An antibody Fv against a reductase C-terminal domain

The binder covers a surface made of one face of a helix, the strands beside it and several charged loop residues. This surface belongs to a reductase C-terminal domain-containing protein from Verrucomicrobiota. All structures and binding effects described here come from computation rather than measurement.

Target sequence: MPYFWTEMFDLRLEFVGDFSLRPTRVALQGTYARKKFVARYYQGDRLRALLLSQAAPREVEAAKAELRTALGK

Starting Fv: VH: EVQLEESGPELVRPGTSVKISCKASGYTFATKTMGWVKQRPGHGFEWIGDIVPESGKTTNNEKFRGKAILTADTSSSTAYMQLSSLTSEDSAVYFCARLGIAGMGLDYWGQGTSVTVSS VL: DIVLTQAAFSNPVTLGASASISCRSSKSLDDKDGPTDFYWYLQKPGQSPQLLIYQADERYSGAPDRFSGSGSGTDFTLRISRVEAEDVGVYYCAQDRYDPLTFGGGTKLEIK

This is the structural model for those sequences.
Amino acid sequence: MPYFWTEMFDLRLEFVGDFSLRPTRVALQGTYARKKFVARYYQGDRLRALLLSQAAPREVEAAKAELRTALGK
Amino acid sequence: EVQLEESGPELVRPGTSVKISCKASGYTFATKTMGWVKQRPGHGFEWIGDIVPESGKTTNNEKFRGKAILTADTSSSTAYMQLSSLTSEDSAVYFCARLGIAGMGLDYWGQGTSVTVSS
Amino acid sequence: DIVLTQAAFSNPVTLGASASISCRSSKSLDDKDGPTDFYWYLQKPGQSPQLLIYQADERYSGAPDRFSGSGSGTDFTLRISRVEAEDVGVYYCAQDRYDPLTFGGGTKLEIK
Repeated sequence: MPYFWTEMFDLRLEFVGDFSLRPTRVALQGTYARKKFVARYYQGDRLRALLLSQAAPREVEAAKAELRTALGK
Repeated sequence: EVQLEESGPELVRPGTSVKISCKASGYTFATKTMGWVKQRPGHGFEWIGDIVPESGKTTNNEKFRGKAILTADTSSSTAYMQLSSLTSEDSAVYFCARLGIAGMGLDYWGQGTSVTVSS
Repeated sequence: DIVLTQAAFSNPVTLGASASISCRSSKSLDDKDGPTDFYWYLQKPGQSPQLLIYQADERYSGAPDRFSGSGSGTDFTLRISRVEAEDVGVYYCAQDRYDPLTFGGGTKLEIK
């Protein structure tokens, strides 16, 4: 399962899953004013990737678990 | 709708162990962090720790190291907390609470499990 | 550990009036875009706590719109407009910016 992170404009961004696929839906959760959010990338009803901004380490572990479950791994 | 149902009250003797359960419904249990919180009169709330059920990874408050062991069973959607070597200081109400992602905090709480440690 | 300090009791309020509850943190909770990882919970008598405010000023979707949060640095306030009888309970602040997660001691809302 692909995972990487970067810092851009003082944001810690964490990328979980396959971002090479064109999503059919992106769902945003969180507060944009605090730049603390999760974006879920779907192809149909299938979760394919998550982007996390300003996430705690336990939140990244939960996102990885969410994707593994969605992929049946 | 999300529900967290904890096991019933416990009356136990000092030096024993107790295991509290928290059964989740209405969401995908495996992928949401479950936290545990202790409430005593005069001491407010104390965070014990949390677990990601799918991986079994825990984050624990140092004050509860050796006291509380957190586990989860994804097939039954149930989180567990075992308290060992019980003393009167462990008499409290214990809550499970789901820790939301993206900084949401503890968005759903169980009804609480009362543990009374008496001789 | 971060200590969150609250008075044990609010100033008594009349039904329909406004109330304010304060919380002081032993360390600034500011990040580069303001305060972060600060929360308000309500525990009504005989019930488990419920989330009201997250990220200092964001109202949780299940919380009535008469609740609002404000503050930064070390000083935070929960404001309750038009207090109702159902608002009786103990209000706790909490922070998760620094490990471990900690709670304030709670402030009991009193109605005249």

Numbering runs sequentially along each chain and follows no antibody scheme. Binder residues are marked VH or VL, and unmarked residues are the target's. Each variant is built on, and compared with, the parent sequence, meaning the best design so far.

In CDR-L1, VL D31 grazes Q54 and VL D37 forms a salt bridge with K36. Will VL D31N/D37E let the binder engage the target more strongly? No, far less strongly in the prediction, and the variant is dropped. No reliable bound structure emerges, so it is unclear whether the lost charge, the longer acid or both are responsible.

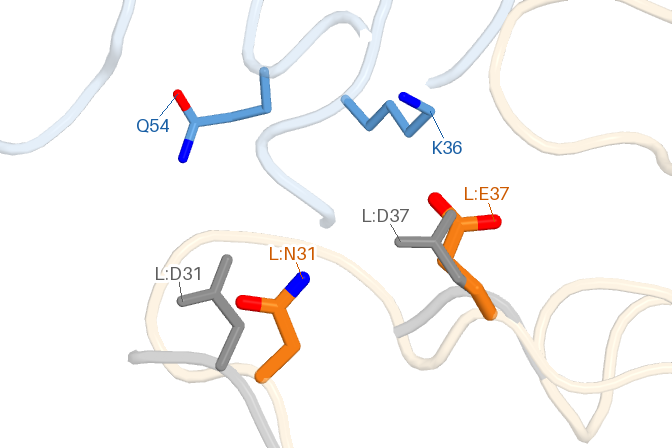
VL D31N/D37E near K36 and Q54, with old side chains in gray, new ones in orange and target residues in blue. These views use one predicted model apiece and draw its polar contacts as dashes; the text counts only contacts that most of the models share.

VH A102 in CDR-H3 rests on F37 and makes a backbone hydrogen bond to E59, while VL K32 lies against D10 and hydrogen-bonds to its backbone. Does VH A102F/VL K32D strengthen, weaken or preserve binding? It weakens it greatly, by this estimate, and neither swap is kept. The binder cannot be placed with confidence. The ring may be too bulky, or the new acid may repel D10.

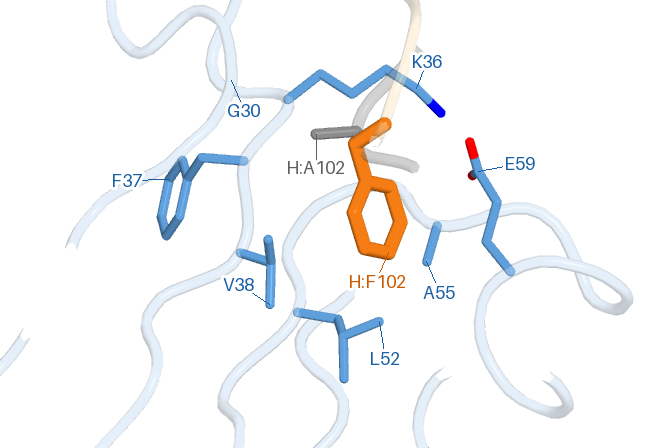
VH A102F among K36, F37, V38 and E59.

VH A102I alone puts a branched hydrocarbon at that contact with F37 and E59. How well does this variant bind? Probably less well than the parent sequence, which stays. Isoleucine touches K36, F37, V38 and E59, but the backbone hydrogen bond disappears, as do the salt bridges from VH E54 to R68 and VH K57 to E61. Although contacts form elsewhere, the extra bulk seems to shift the binder on the helix.

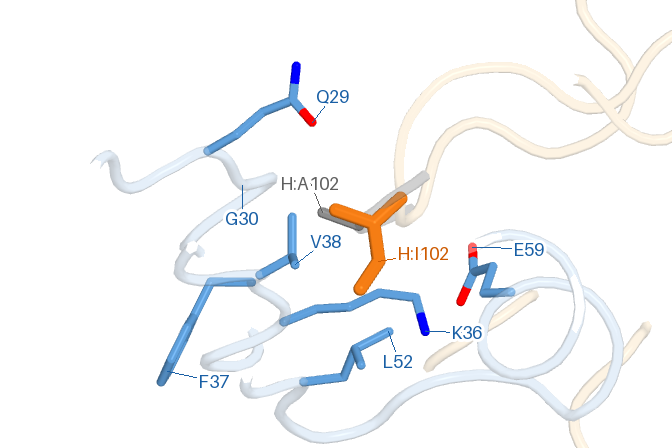
VH A102I beside K36, F37, V38 and E59.

VH L99 lies against R58, and VL D37 pairs with K36. If only improvements are worth making, does VH L99F/VL D37H qualify? It doesn't; predicted binding falls steeply, and the pair is discarded. There is no trustworthy complex to inspect. Both variants that alter VL D37 fare badly, hinting that its salt bridge matters, but each includes a second swap.

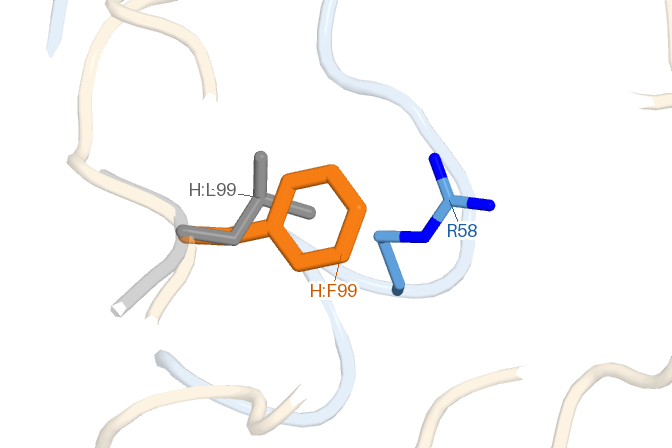
VH L99F next to R58.

VL Y54 is a framework residue with no lasting target contact. Will trimming it with VL Y54A give a stronger hold? No, a weaker one is predicted, so tyrosine stays. Alanine makes no steady contact either, and VH T31 loses touch with T69. The contacts explain little, though the ring may support the neighboring binding loops.

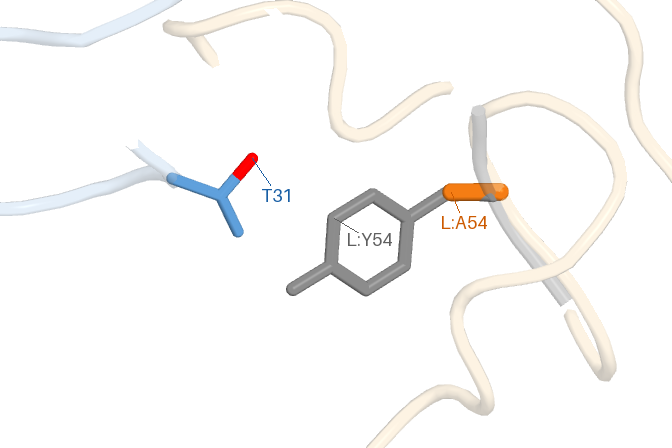
VL Y54A with the target's T31.

VH I101 sits against V38 and E59, and VL D57 forms a salt bridge with R34. What is the best estimate for VH I101L/VL D57E? Binding is preserved, by this estimate, and the parent sequence stands. Leucine keeps both neighbors and adds a backbone hydrogen bond to Q29, while glutamate still pairs with R34. Each swap retains the original chemistry, which likely explains the tie.

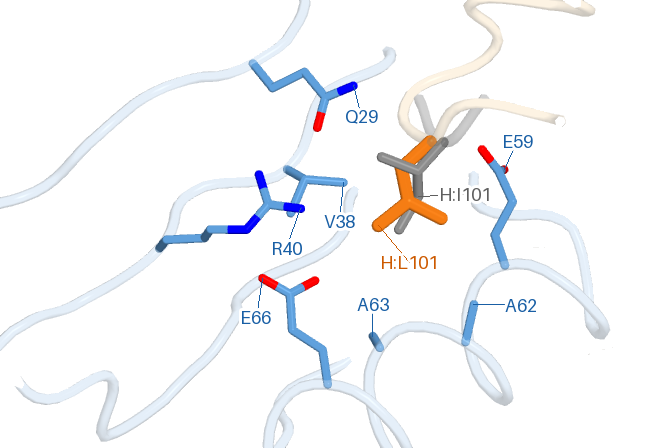
VH I101L near Q29, V38 and E59.

VL D33 leans on K35 and forms a salt bridge with it. After VL D33E, how well does the binder bind? Probably about as well as before, so the swap is not adopted. Glutamate still touches K35 but loses the salt bridge, suggesting that this charge pair contributes little.

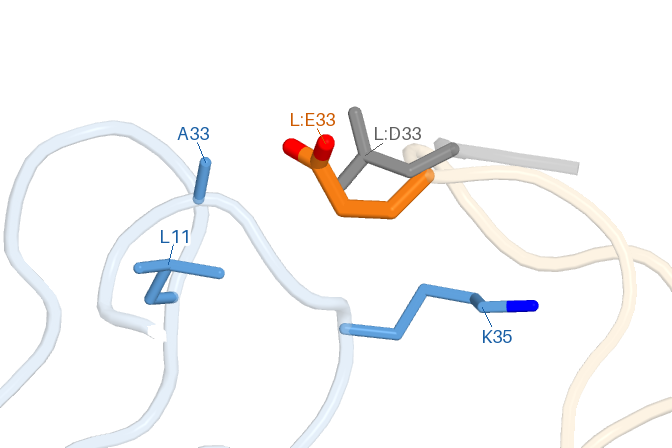
VL D33E beside K35.

VH G100 in CDR-H3 makes only glancing contact with E59. Would VH G100E earn a place on a budget reserved for better binders? It would; computed binding goes up, and this becomes the parent sequence. Glutamate reaches Q29 and forms a hydrogen bond, which glycine has no side chain to make. That bond, or a less flexible loop, may explain the gain. Meanwhile, VL D33 loses its contact and salt bridge with K35.

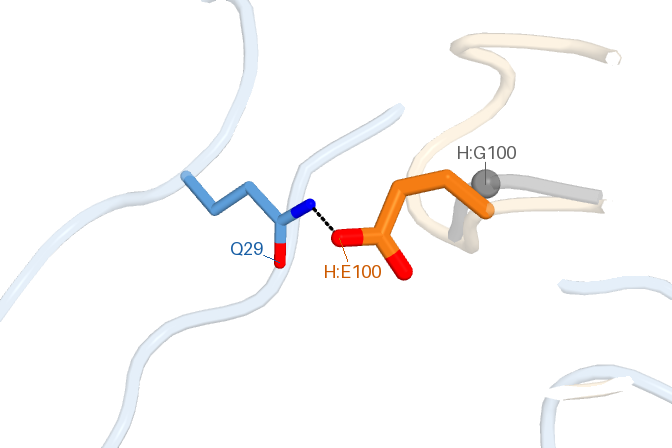
VH G100E with Q29.

In this parent sequence, VL D33 rests against R34. Will VL D33N, which removes the charge but keeps the size, help the binder engage more strongly? Yes, according to the prediction, and it is carried forward. Asparagine settles against K35, VL K32 gains a salt bridge with D10, VL P35 meets R34 and VL Q55 meets K36. A neutral residue may let the loop sit better and free the adjacent VL K32 to pair with the target.

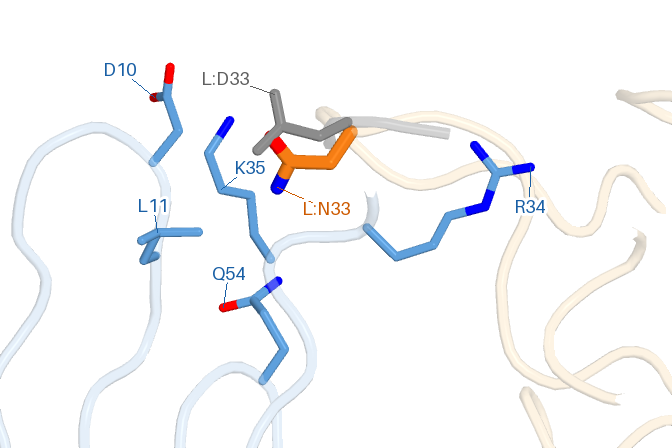
VL D33N near D10, R34 and K35.

VH I101W puts the largest side chain where isoleucine contacts V38 and E59. Is binding strengthened, weakened or preserved? It is sharply weakened, by this estimate, and isoleucine remains. Tryptophan spreads across Q29, G30, K36, F37 and V38 but leaves E59. VH A102 loses Q29 and F37, and VH M104 loses Q29. The ring appears to displace its own neighbors from the target.

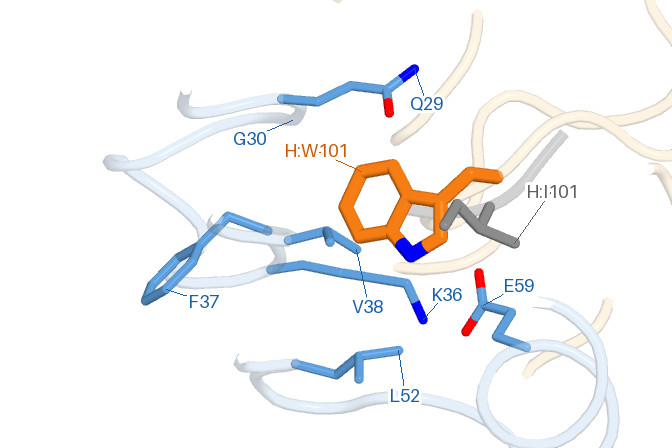
VH I101W among Q29, G30, K36, F37, V38 and E59.

VL T36 only brushes the target's K36. How does the binder fare with VL T36I? It probably binds about as well as before, and threonine is retained. Isoleucine contacts R34, and VL P35 picks up K36 and Q54, but VL K32 lets go of D10 and VL N33 of K35. The gains and losses plausibly cancel.

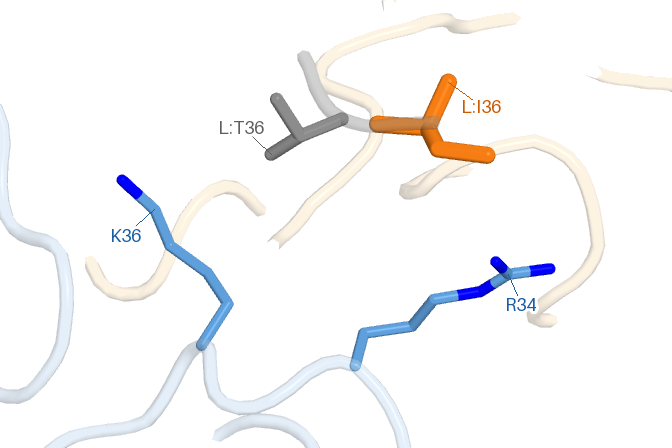
VL T36I near R34 and K36.

VH T33 in CDR-H1 lightly touches R58 and A62, and VH L99 also meets R58. Does VH T33P/L99F count as an improvement? It does; predicted binding rises, and both swaps join the parent sequence. Proline packs against R58 and A62 and phenylalanine against R58, although VH T31 loses T69 and VH V52 loses A62. Proline may stiffen its loop, and an aromatic ring suits arginine's flat, charged end, but the credit cannot be divided. Since VH L99F is tolerated here, suspicion for the earlier pair's result shifts toward VL D37H, albeit in a different background.

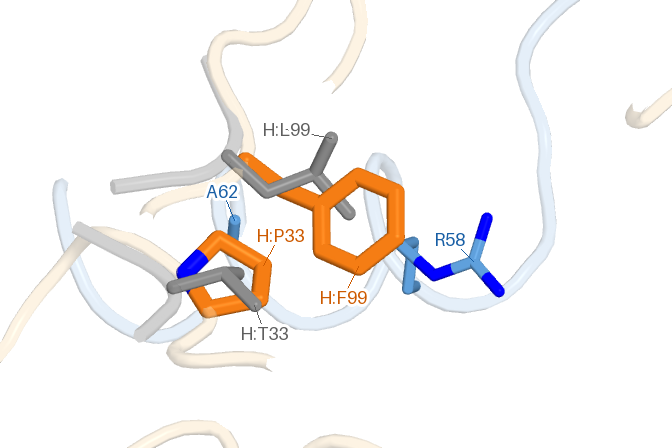
VH T33P/L99F against R58 and A62.

VH A102 now touches Q29 and F37 and retains its backbone hydrogen bond to E59. Will the modest enlargement of VH A102V tighten binding? No, the computed binding is weaker, and alanine stays. Valine keeps those contacts and adds K36 and V38, while VL Q55 loses K36. Because the hydrogen bond survives, crowding is a likelier common cause for the valine and isoleucine results than loss of that bond.

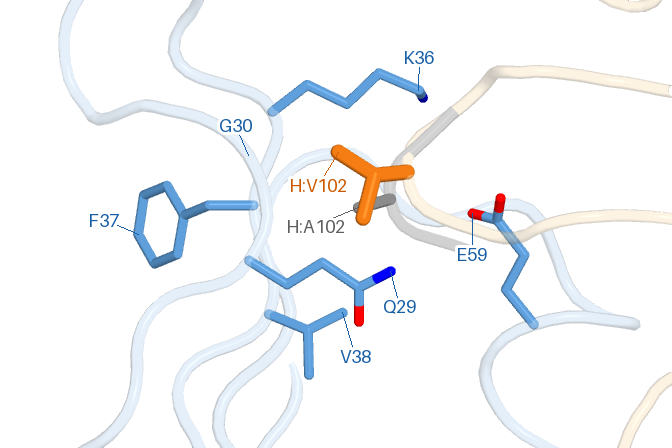
VH A102V with Q29, K36, F37, V38 and E59.

VH A102K places a long, positive side chain at the same site by Q29, F37 and E59. Which way does binding go? It weakens greatly, by this estimate, and the parent sequence is unchanged. Lysine lies against Q29 and G30, giving up F37 and the hydrogen bond without forming a salt bridge to E59. CDR-L1 also loses D10 and K35. The side chain is probably too long for the space.

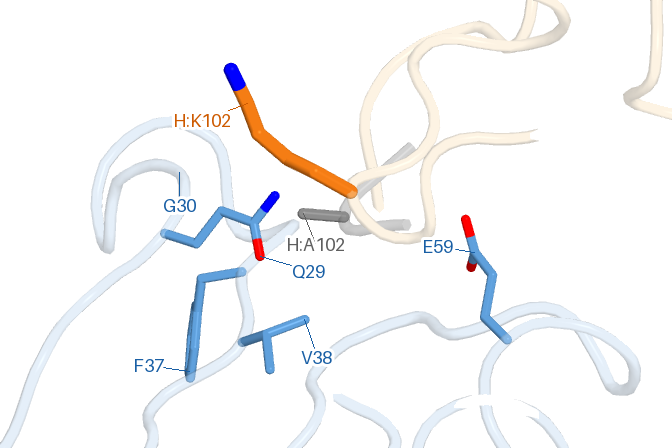
VH A102K near Q29, G30, F37 and E59.

VL D57E, this time alone, lengthens the CDR-L2 acid that pairs with R34. How well does this variant bind? Probably about as well as before, so aspartate stays. Glutamate keeps the salt bridge and adds some packing against R34. The flexible arginine can apparently accommodate either length.

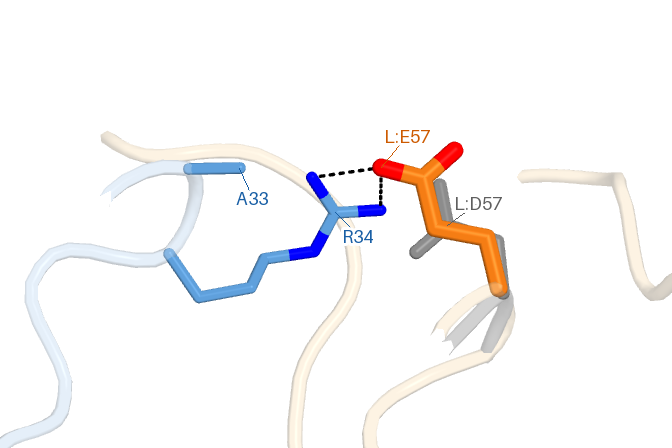
VL D57E with R34.

VH F99Q replaces the ring against R58 with a polar amide. Does it qualify as a better binder? It doesn't; modelled binding goes down, and phenylalanine is kept. Glutamine still touches R58, while VL N33 gains a hydrogen bond to K35 and VL Q55 loses K36. The ring likely offers arginine a broader surface, including a possible cation–π interaction.

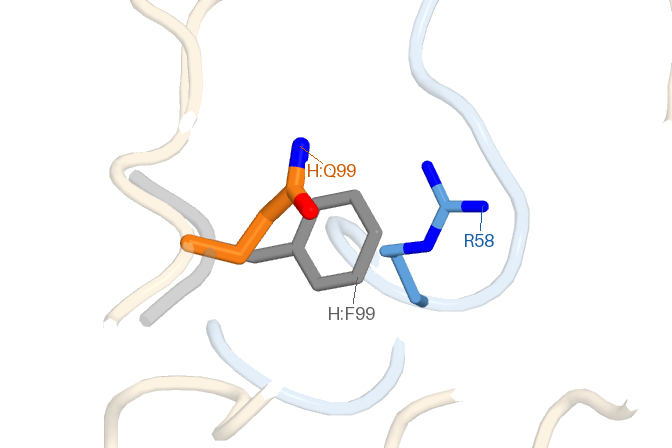
VH F99Q beside R58.

VH A102E introduces an acid where alanine meets Q29, F37 and E59. Will the binder engage the target more strongly? No, it is predicted to bind far less strongly, and the swap is rejected. Glutamate contacts Q29, G30, F37 and V38 and keeps the backbone hydrogen bond, while VL P35 loses R34. Repulsion from E59 may contribute, but lysine fares badly too, so crowding and the burial of a charge are likelier shared causes.

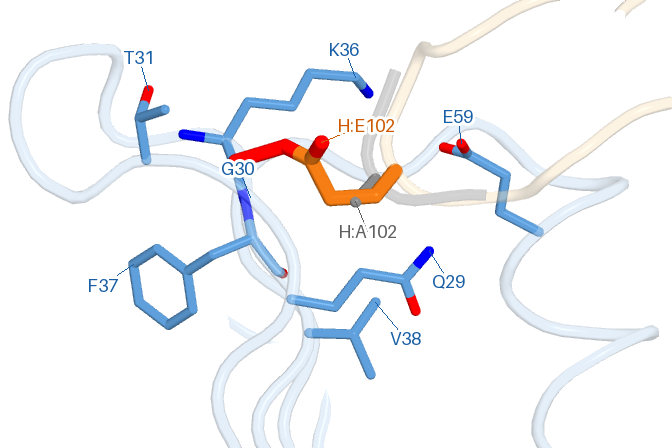
VH A102E among Q29, G30, F37, V38 and E59.

The best design overall carries VH T33P/L99F/G100E and VL D33N. It is predicted to bind far better than the starting Fv, with a confidently modelled interface. The hydrogen bond from VH E100 to Q29 is not among its steady contacts, so the reason that swap helps remains uncertain.

Final Fv: VH: EVQLEESGPELVRPGTSVKISCKASGYTFATKPMGWVKQRPGHGFEWIGDIVPESGKTTNNEKFRGKAILTADTSSSTAYMQLSSLTSEDSAVYFCARFEIAGMGLDYWGQGTSVTVSS VL: DIVLTQAAFSNPVTLGASASISCRSSKSLDDKNGPTDFYWYLQKPGQSPQLLIYQADERYSGAPDRFSGSGSGTDFTLRISRVEAEDVGVYYCAQDRYDPLTFGGGTKLEIK

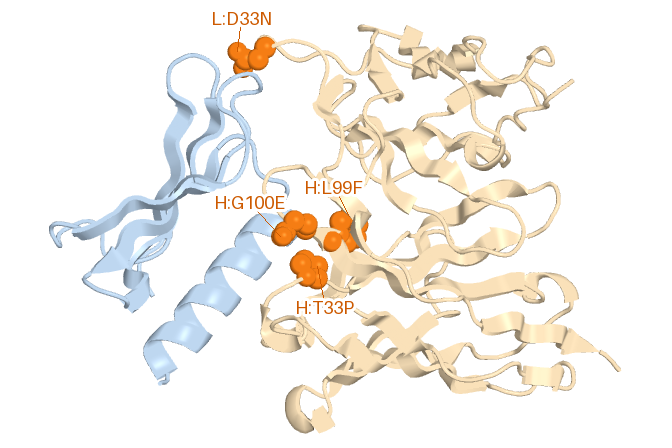
The final complex, with the target in pale blue, the binder in pale orange and side chains that differ from the start as orange spheres.

The predictions favor a binder that surrounds R58, with proline at VH 33, an aromatic ring at VH 99, and salt bridges from VH D50 and VL D96. Further along the helix, VH K57 pairs with E61 and VH E54 with R68, though none of these salt bridges is tested by a swap. In CDR-H3, they favor glutamate over glycine at VH 100, a medium aliphatic residue at VH 101 against V38 and E59, and a small alanine at VH 102 against Q29 and F37.

On the target's loops, they favor neutral asparagine at VL 33 and either acid at VL 57 facing R34. VL K32 near D10 and VL D37 near K36 seem worth keeping, although each is changed only alongside another swap. The changes to avoid are larger or charged side chains at VH 102, tryptophan at VH 101, glutamine at VH 99 and stripping the ring from VL Y54.